# Designing a minibinder against dihydroneopterin aldolase

The target is dihydroneopterin aldolase from Colibacter massiliensis, an enzyme of folate biosynthesis. Its site combines a largely nonpolar helical surface and an adjoining loop with several charged side chains. Every structure and binding effect described here is computed rather than measured.

Target sequence, possibly a single domain: MDEILITGLTFQGYHGCLPEERKAPQPFIIDLALRLDLSAAAATDDLTNTVDYDKVCLITAAVVEGIPRNLIETVASSVCDALLREFAPLASVAVTLHKPQAPVRRNFSDIAVHMERVRHE

Starting binder, 89 residues: QQQQEEEEEEEIRELQQMMRELAEAITEILREYIIEHGIEPDSELDELYLEFIAILLKDAENPEEVMEQIEKMLEIAEEMFELMEELAQ

The two are predicted to dock like this:
Amino acid sequence: MDEILITGLTFQGYHGCLPEERKAPQPFIIDLALRLDLSAAAATDDLTNTVDYDKVCLITAAVVEGIPRNLIETVASSVCDALLREFAPLASVAVTLHKPQAPVRRNFSDIAVHMERVRHE
Amino acid sequence: QQQQEEEEEEEIRELQQMMRELAEAITEILREYIIEHGIEPDSELDELYLEFIAILLKDAENPEEVMEQIEKMLEIAEEMFELMEELAQ
Repeated sequence: MDEILITGLTFQGYHGCLPEERKAPQPFIIDLALRLDLSAAAATDDLTNTVDYDKVCLITAAVVEGIPRNLIETVASSVCDALLREFAPLASVAVTLHKPQAPVRRNFSDIAVHMERVRHE
Repeated sequence: QQQQEEEEEEEIRELQQMMRELAEAITEILREYIIEHGIEPDSELDELYLEFIAILLKDAENPEEVMEQIEKMLEIAEEMFELMEELAQ
């Protein structure tokens, strides 16, 4: 299965369980792997046979910057669901959502969730 | 003829940019309202929001189609705020 990869989409958001997280934004970083068959697009040089990655970024931004959630698992799931709903050619979506400033009382470089959704028949 | 087509295409792009900016402003107000009033998760609100942002993905062949998309977006936004007022009670 071919992929379109979009990495490092950066947003400011209010996701988290702590009151402080709802009062001031923090960075969230999204990596996307969009799985579809690209052979027709490659053969025809035709945008209608692929997924417009500008539109993918637009709806991803709207989901991540929209309704605040308690869990980044919920945010990642919402991104997957929105992409599968709006882009019929996608067979599956994998999302890695990074929360580098998560309020954990330990030194770390990054905390992320990785989620994959396959289109249900 | 070619200049007129280029001017119409530019008008479409300008209207779509305005629509995106309007959607961003509405989303900010929605988010601030949810935070201020402690609005709990609601599947109807989630569905309306997805419908709202899906409008941003629509293509348009002429400026009138973009104006129709903006009108629909505003209708959905009104429904979301009415629902949020009910949820806040």

All mutations are in the binder. Each mutant is made from, and compared with, the working design, meaning the best one so far.

## D46→V + Y49→R + I53→L

After these mutations in helix 2, how well does the binder bind?

Prediction: Probably far less well. Beforehand, D46 forms a salt bridge with target R69, and I53 rests against target I59 and A62. Y49 covers target A62, G66 and I67 and hydrogen-bonds to the A62 backbone. The mutant cannot be placed reliably, so its contacts are unknown. Losing a charge pair and burying an arginine could both hurt, but neither is tested alone.

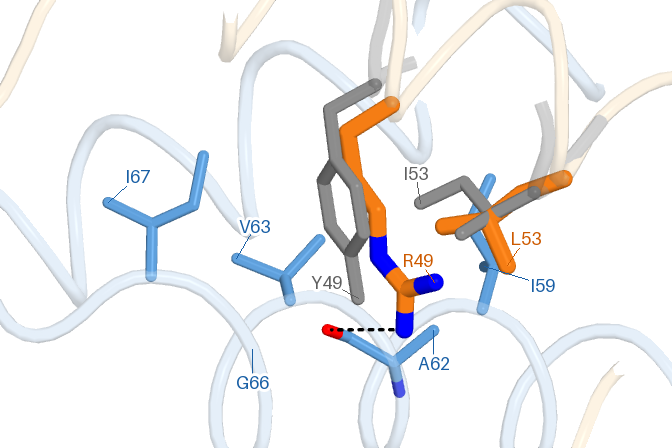
Y49→R and I53→L near target I59, A62, G66 and I67, with old side chains gray, new ones orange and target residues blue. Dashes in these pictures mark polar contacts in a single prediction; only those that persist from model to model count as bonds in the text.

## I34→L + L45→F + L56→I

Do these mutations make the binder–target association less stable?

Prediction: Yes, it becomes less stable. In helix 1, L34 keeps target I67 but loses P68. In helix 2, F45 presses more fully against I67, while I56 gives up target L58. Binder Y49 also loses target A62 and G66. Binder E40 gains a hydrogen bond to target N70, which apparently cannot offset the thinner packing.

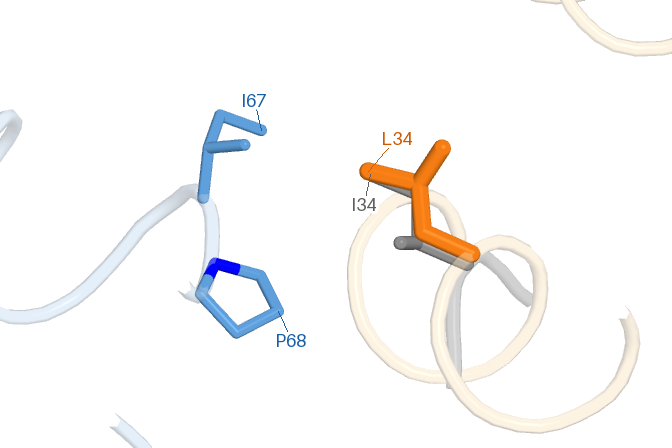
I34→L beside target I67 and P68.

## L57→V

Does this mutation in helix 2 improve binding, or is it a liability?

Prediction: It improves binding. Valine keeps leucine's backbone hydrogen bond to target K55 and its packing against K55, L58 and I59, but no longer reaches target E86 or F87. Binder L56 also eases away from L58. Contacts alone do not explain the gain, though a shorter side chain may seat more comfortably. L57→V enters the working design.

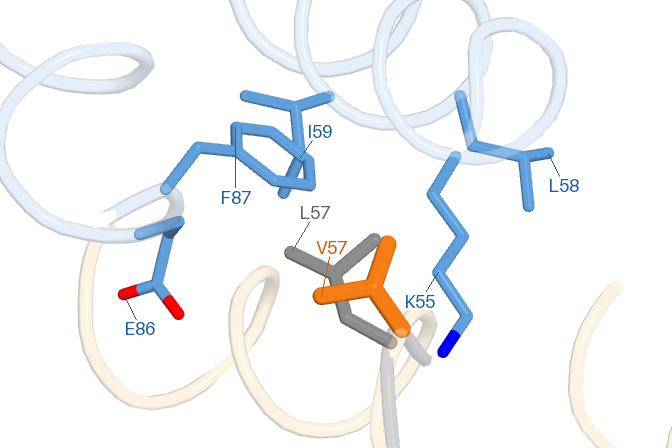
L57→V among target K55, L58, I59, E86 and F87.

## V57→W

With tryptophan here, how well does the binder bind?

Prediction: Probably far less well. W57 retains valine's partners and adds target E86. Other contacts appear farther away, but binder I35 loses target P68, Y49 loses target A62, and E47 loses its salt bridge to target R85. The large ring seems to shift the whole binder.

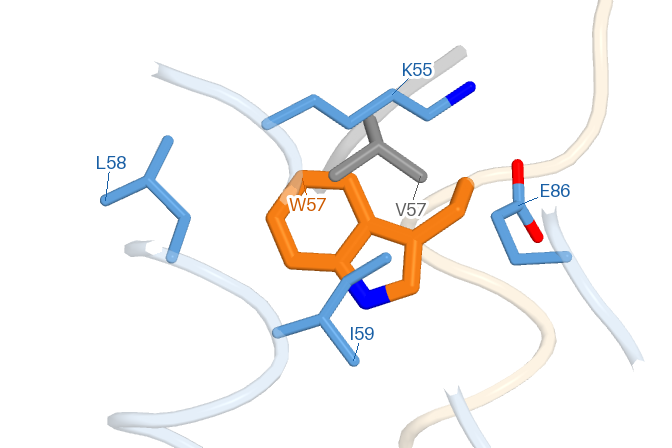
V57→W among target K55, L58, I59 and E86.

## R31→P + I35→L + V57→E

Do these mutations destabilize the association?

Prediction: Yes, greatly. In helix 1, P31 still meets target Y14 and P68 but lacks arginine's hydrogen bond to the target E65 backbone, and proline tends to disrupt helices. Nearby, L35 keeps isoleucine's partners. E57 loses target L58 and brings a negative charge close to target E86. Either proline or glutamate could account for the drop.

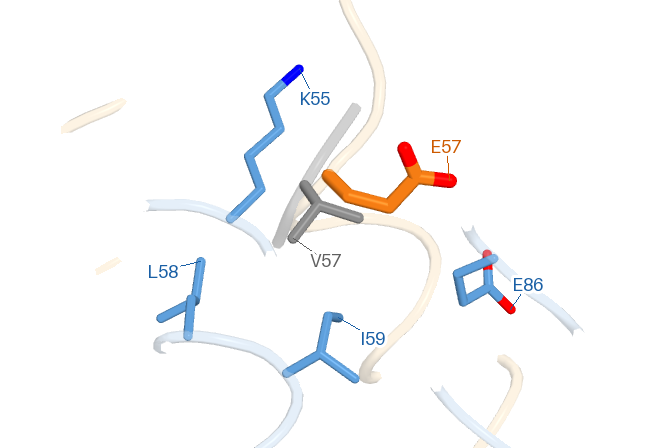
V57→E among target K55, L58, I59 and E86.

## R31→A

Is alanine here a help to binding or a liability?

Prediction: It's a liability. Arginine lies against target Y14 and P68 and hydrogen-bonds to the E65 backbone, whereas alanine reaches only P68. Both the long stem and the polar tip of arginine appear useful.

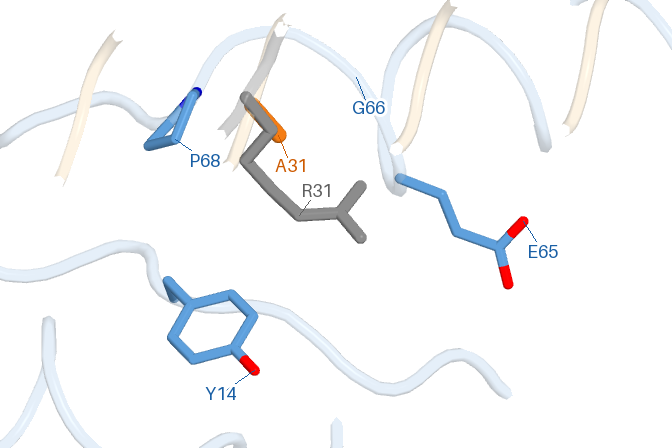
R31→A near target Y14, E65, G66 and P68.

## R20→H + L50→V + I53→V

After these mutations, how well does the binder bind?

Prediction: Probably much less well. H20, in helix 1, still meets target L58. In helix 2, V50 keeps target A82 but loses R85, and V53 keeps target A62 but loses I59. Binder I35 also leaves target P68. Poorer nonpolar packing may outweigh a new salt bridge from binder K58 to target E86.

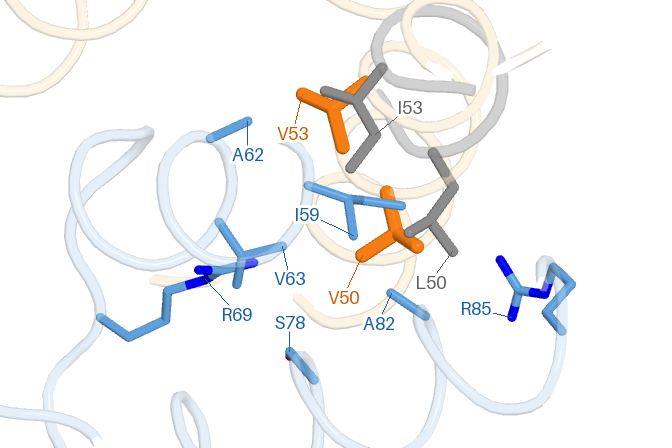
I53→V and L50→V facing target I59, A62, A82 and R85.

## L30→I + L45→K + V57→F

Does this combination make the association less stable?

Prediction: Yes, much less stable. I30, in helix 1, moves closer to target I67, which K45 only grazes, as leucine did. F57 trades side-chain contact with target K55 for A62. As with tryptophan, binder I35 loses target P68 and Y49 loses A62. That resemblance suggests the ring is at fault, although it is not isolated.

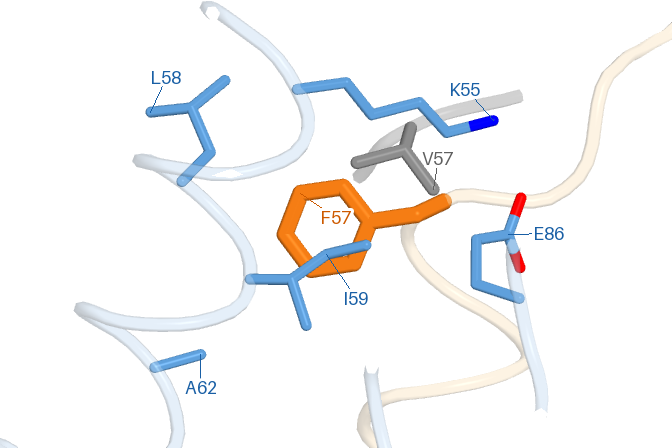
V57→F among target K55, L58, I59, A62 and E86.

## I34→T

Does threonine improve binding, or is it a liability?

Prediction: It's a liability. Isoleucine fits against target I67 and P68, while the smaller, more polar threonine only brushes them. Binder Y49 loses I67 too. This loop seems to need a substantial hydrophobic partner.

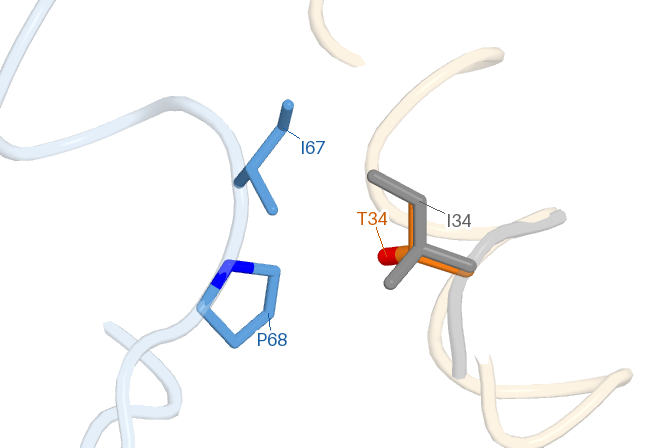
I34→T beside target I67 and P68.

## L30→I

With this mutation alone, how well does the binder bind?

Prediction: Probably about as well as before. Leucine only skims target I67, and isoleucine makes no lasting contact, so little is at stake. This points to L45→K or V57→F as the source of the earlier triple mutant's loss. The working design keeps L30.

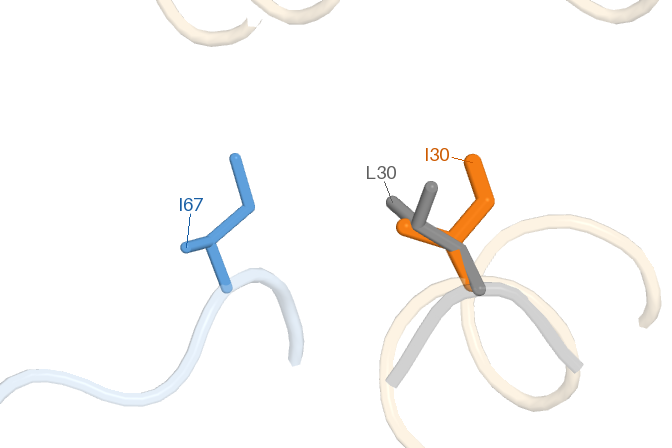
L30→I near target I67.

## A54→V

Does this mutation in helix 2 destabilize the association?

Prediction: Yes, it becomes less stable. Alanine sits lightly by target I59 and E86. Valine presses against E86, and neighboring binder I53 loses I59. The added bulk may prop the helix away from a more valuable hydrophobic contact.

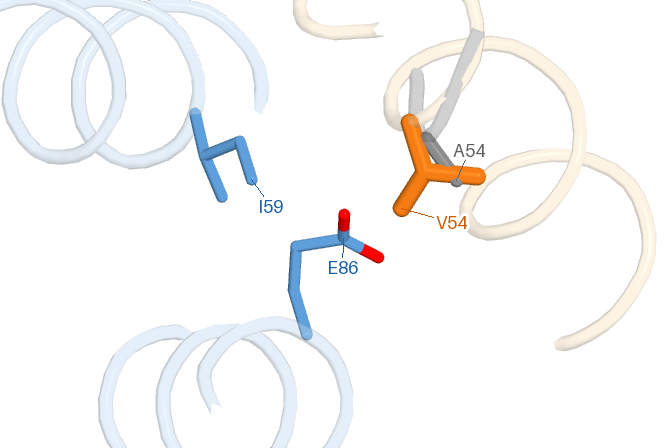
A54→V near target I59 and E86.

## L56→Y + D59→E

Does this pair help binding or hinder it?

Prediction: It hinders binding. Position 56 swaps a glancing contact with target L58 for one with A62. In the loop after helix 2, D59's salt bridge to target K55 disappears, and the longer glutamate lies near negatively charged target D52. Binder I35, Y49 and I53 each lose packing as well. Repulsion and bulk may both contribute.

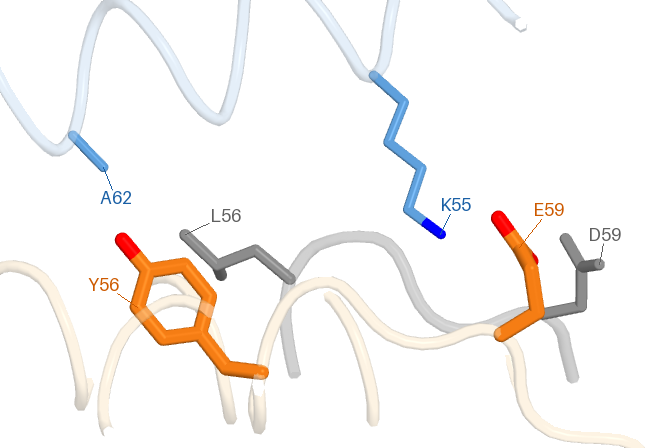
D59→E and L56→Y near target K55 and A62.

## I35→L + M80→I

After these mutations, how well does the binder bind?

Prediction: Probably better than before. L35 meets target Y14, R22 and P68, just as isoleucine does. Position 80, in helix 3, stays clear of the target with either residue. The contacts do not explain the gain, which might arise within the binder's fold. Both mutations enter the working design.

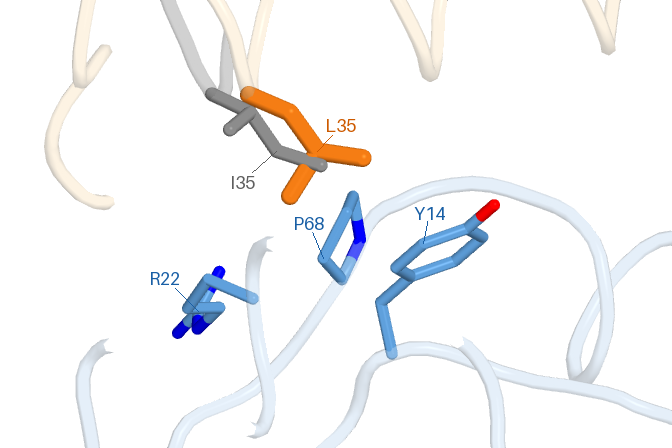
I35→L beside target Y14, R22 and P68.

## T27→I + L35→I + L50→A

Do these mutations make the association less stable?

Prediction: No, it becomes more stable. In helix 1, threonine only grazes target E65 and G66, whereas I27 settles against A62. Restoring I35 preserves that position's partners. A50 lets go of target A82 but keeps R85, while binder V57 now reaches target E86 and Y49 leaves G66. The new hydrophobic contact at 27 plausibly helps, but no mutation can be credited separately. All three are carried forward.

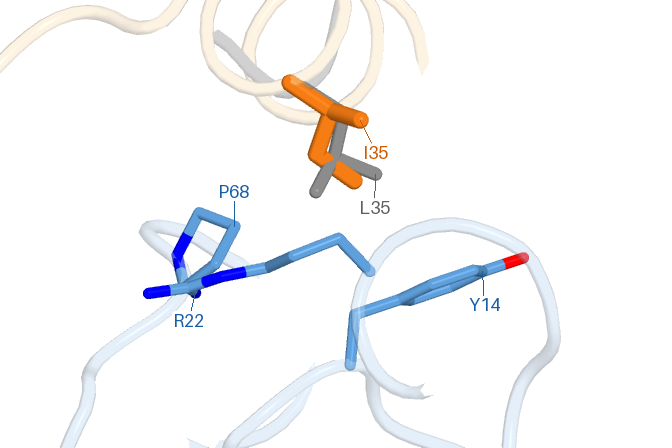
L35→I beside target Y14, R22 and P68.

## E64→Q

Does this mutation in helix 3 improve binding, or is it a liability?

Prediction: Neither; it's neutral. Both side chains lie away from the target, so the lost charge probably has no partner there. The working design keeps E64.

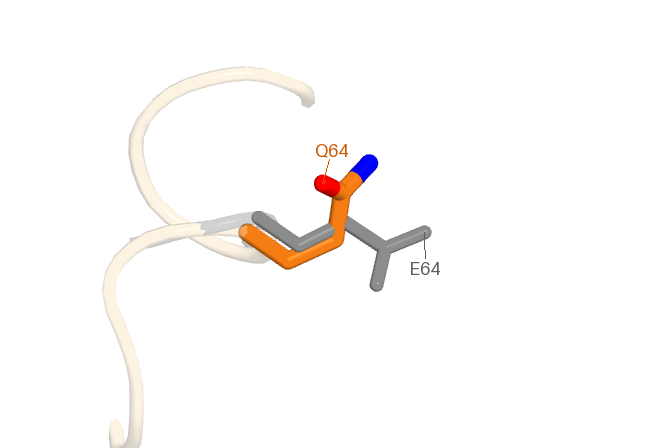
E64→Q, with no target residue close enough to draw.

## E32→Q

After this mutation in helix 1, how well does the binder bind?

Prediction: Probably about as well as before. Glutamate has no consistent target partner, and glutamine merely brushes target Y14, apparently too lightly to matter. The working design keeps E32.

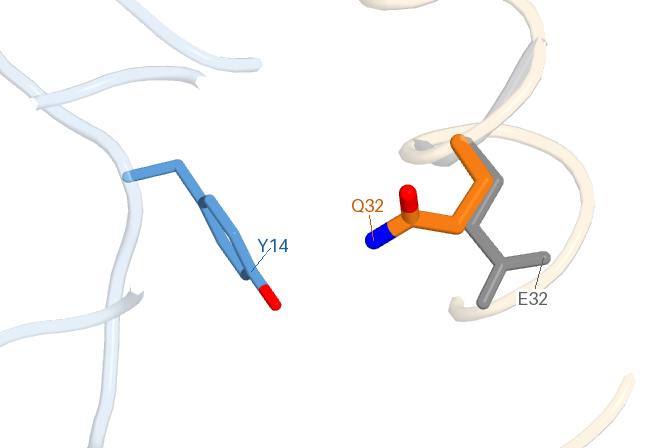
E32→Q near target Y14.

## The resulting design

The best design is the start with T27→I + L50→A + L57→V + M80→I. Its interface is modelled with confidence, and it is predicted to bind far better than the starting binder.

Final sequence: QQQQEEEEEEEIRELQQMMRELAEAIIEILREYIIEHGIEPDSELDELYAEFIAILVKDAENPEEVMEQIEKMLEIAEEIFELMEELAQ

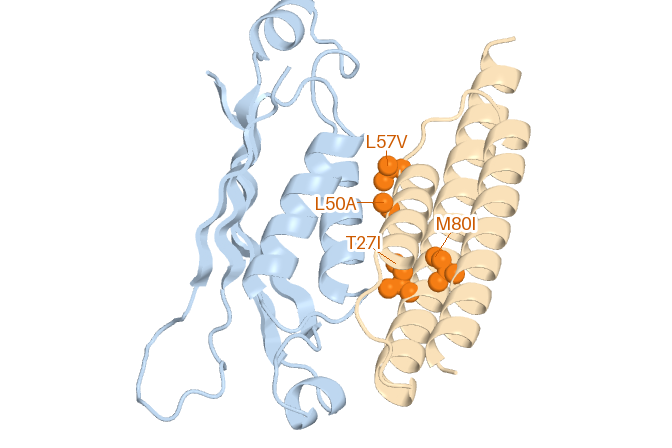
The final complex, with the target pale blue, the binder pale orange and side chains that differ from the start as orange spheres.

## What this target wants

The predictions favor close hydrophobic packing along the target's L58, I59 and A62. Binder position 57 does best with a compact valine, and 54 prefers alanine to valine. The best design also has I27, I53 and the hydrogen-bonding Y49 on this surface, with A50 beside it, though these are varied only in combination.

At the target's I67 and P68, the predictions favor isoleucine at binder position 34 and arginine at 31, which also reaches target Y14 and the E65 backbone. Position 35 accepts isoleucine or leucine. Around the rim, the best design pairs binder R20, D46, E47 and D59 with target D54, R69, R85 and K55, respectively, although no salt bridge is tested alone.

The predictions argue against extra bulk at binder positions 54 and 57, and against trimming 31 or 34. Less directly, they warn against proline in helix 1 and acidic side chains close to target D52 or E86. A new contact seems worth little when it displaces the packing already in place.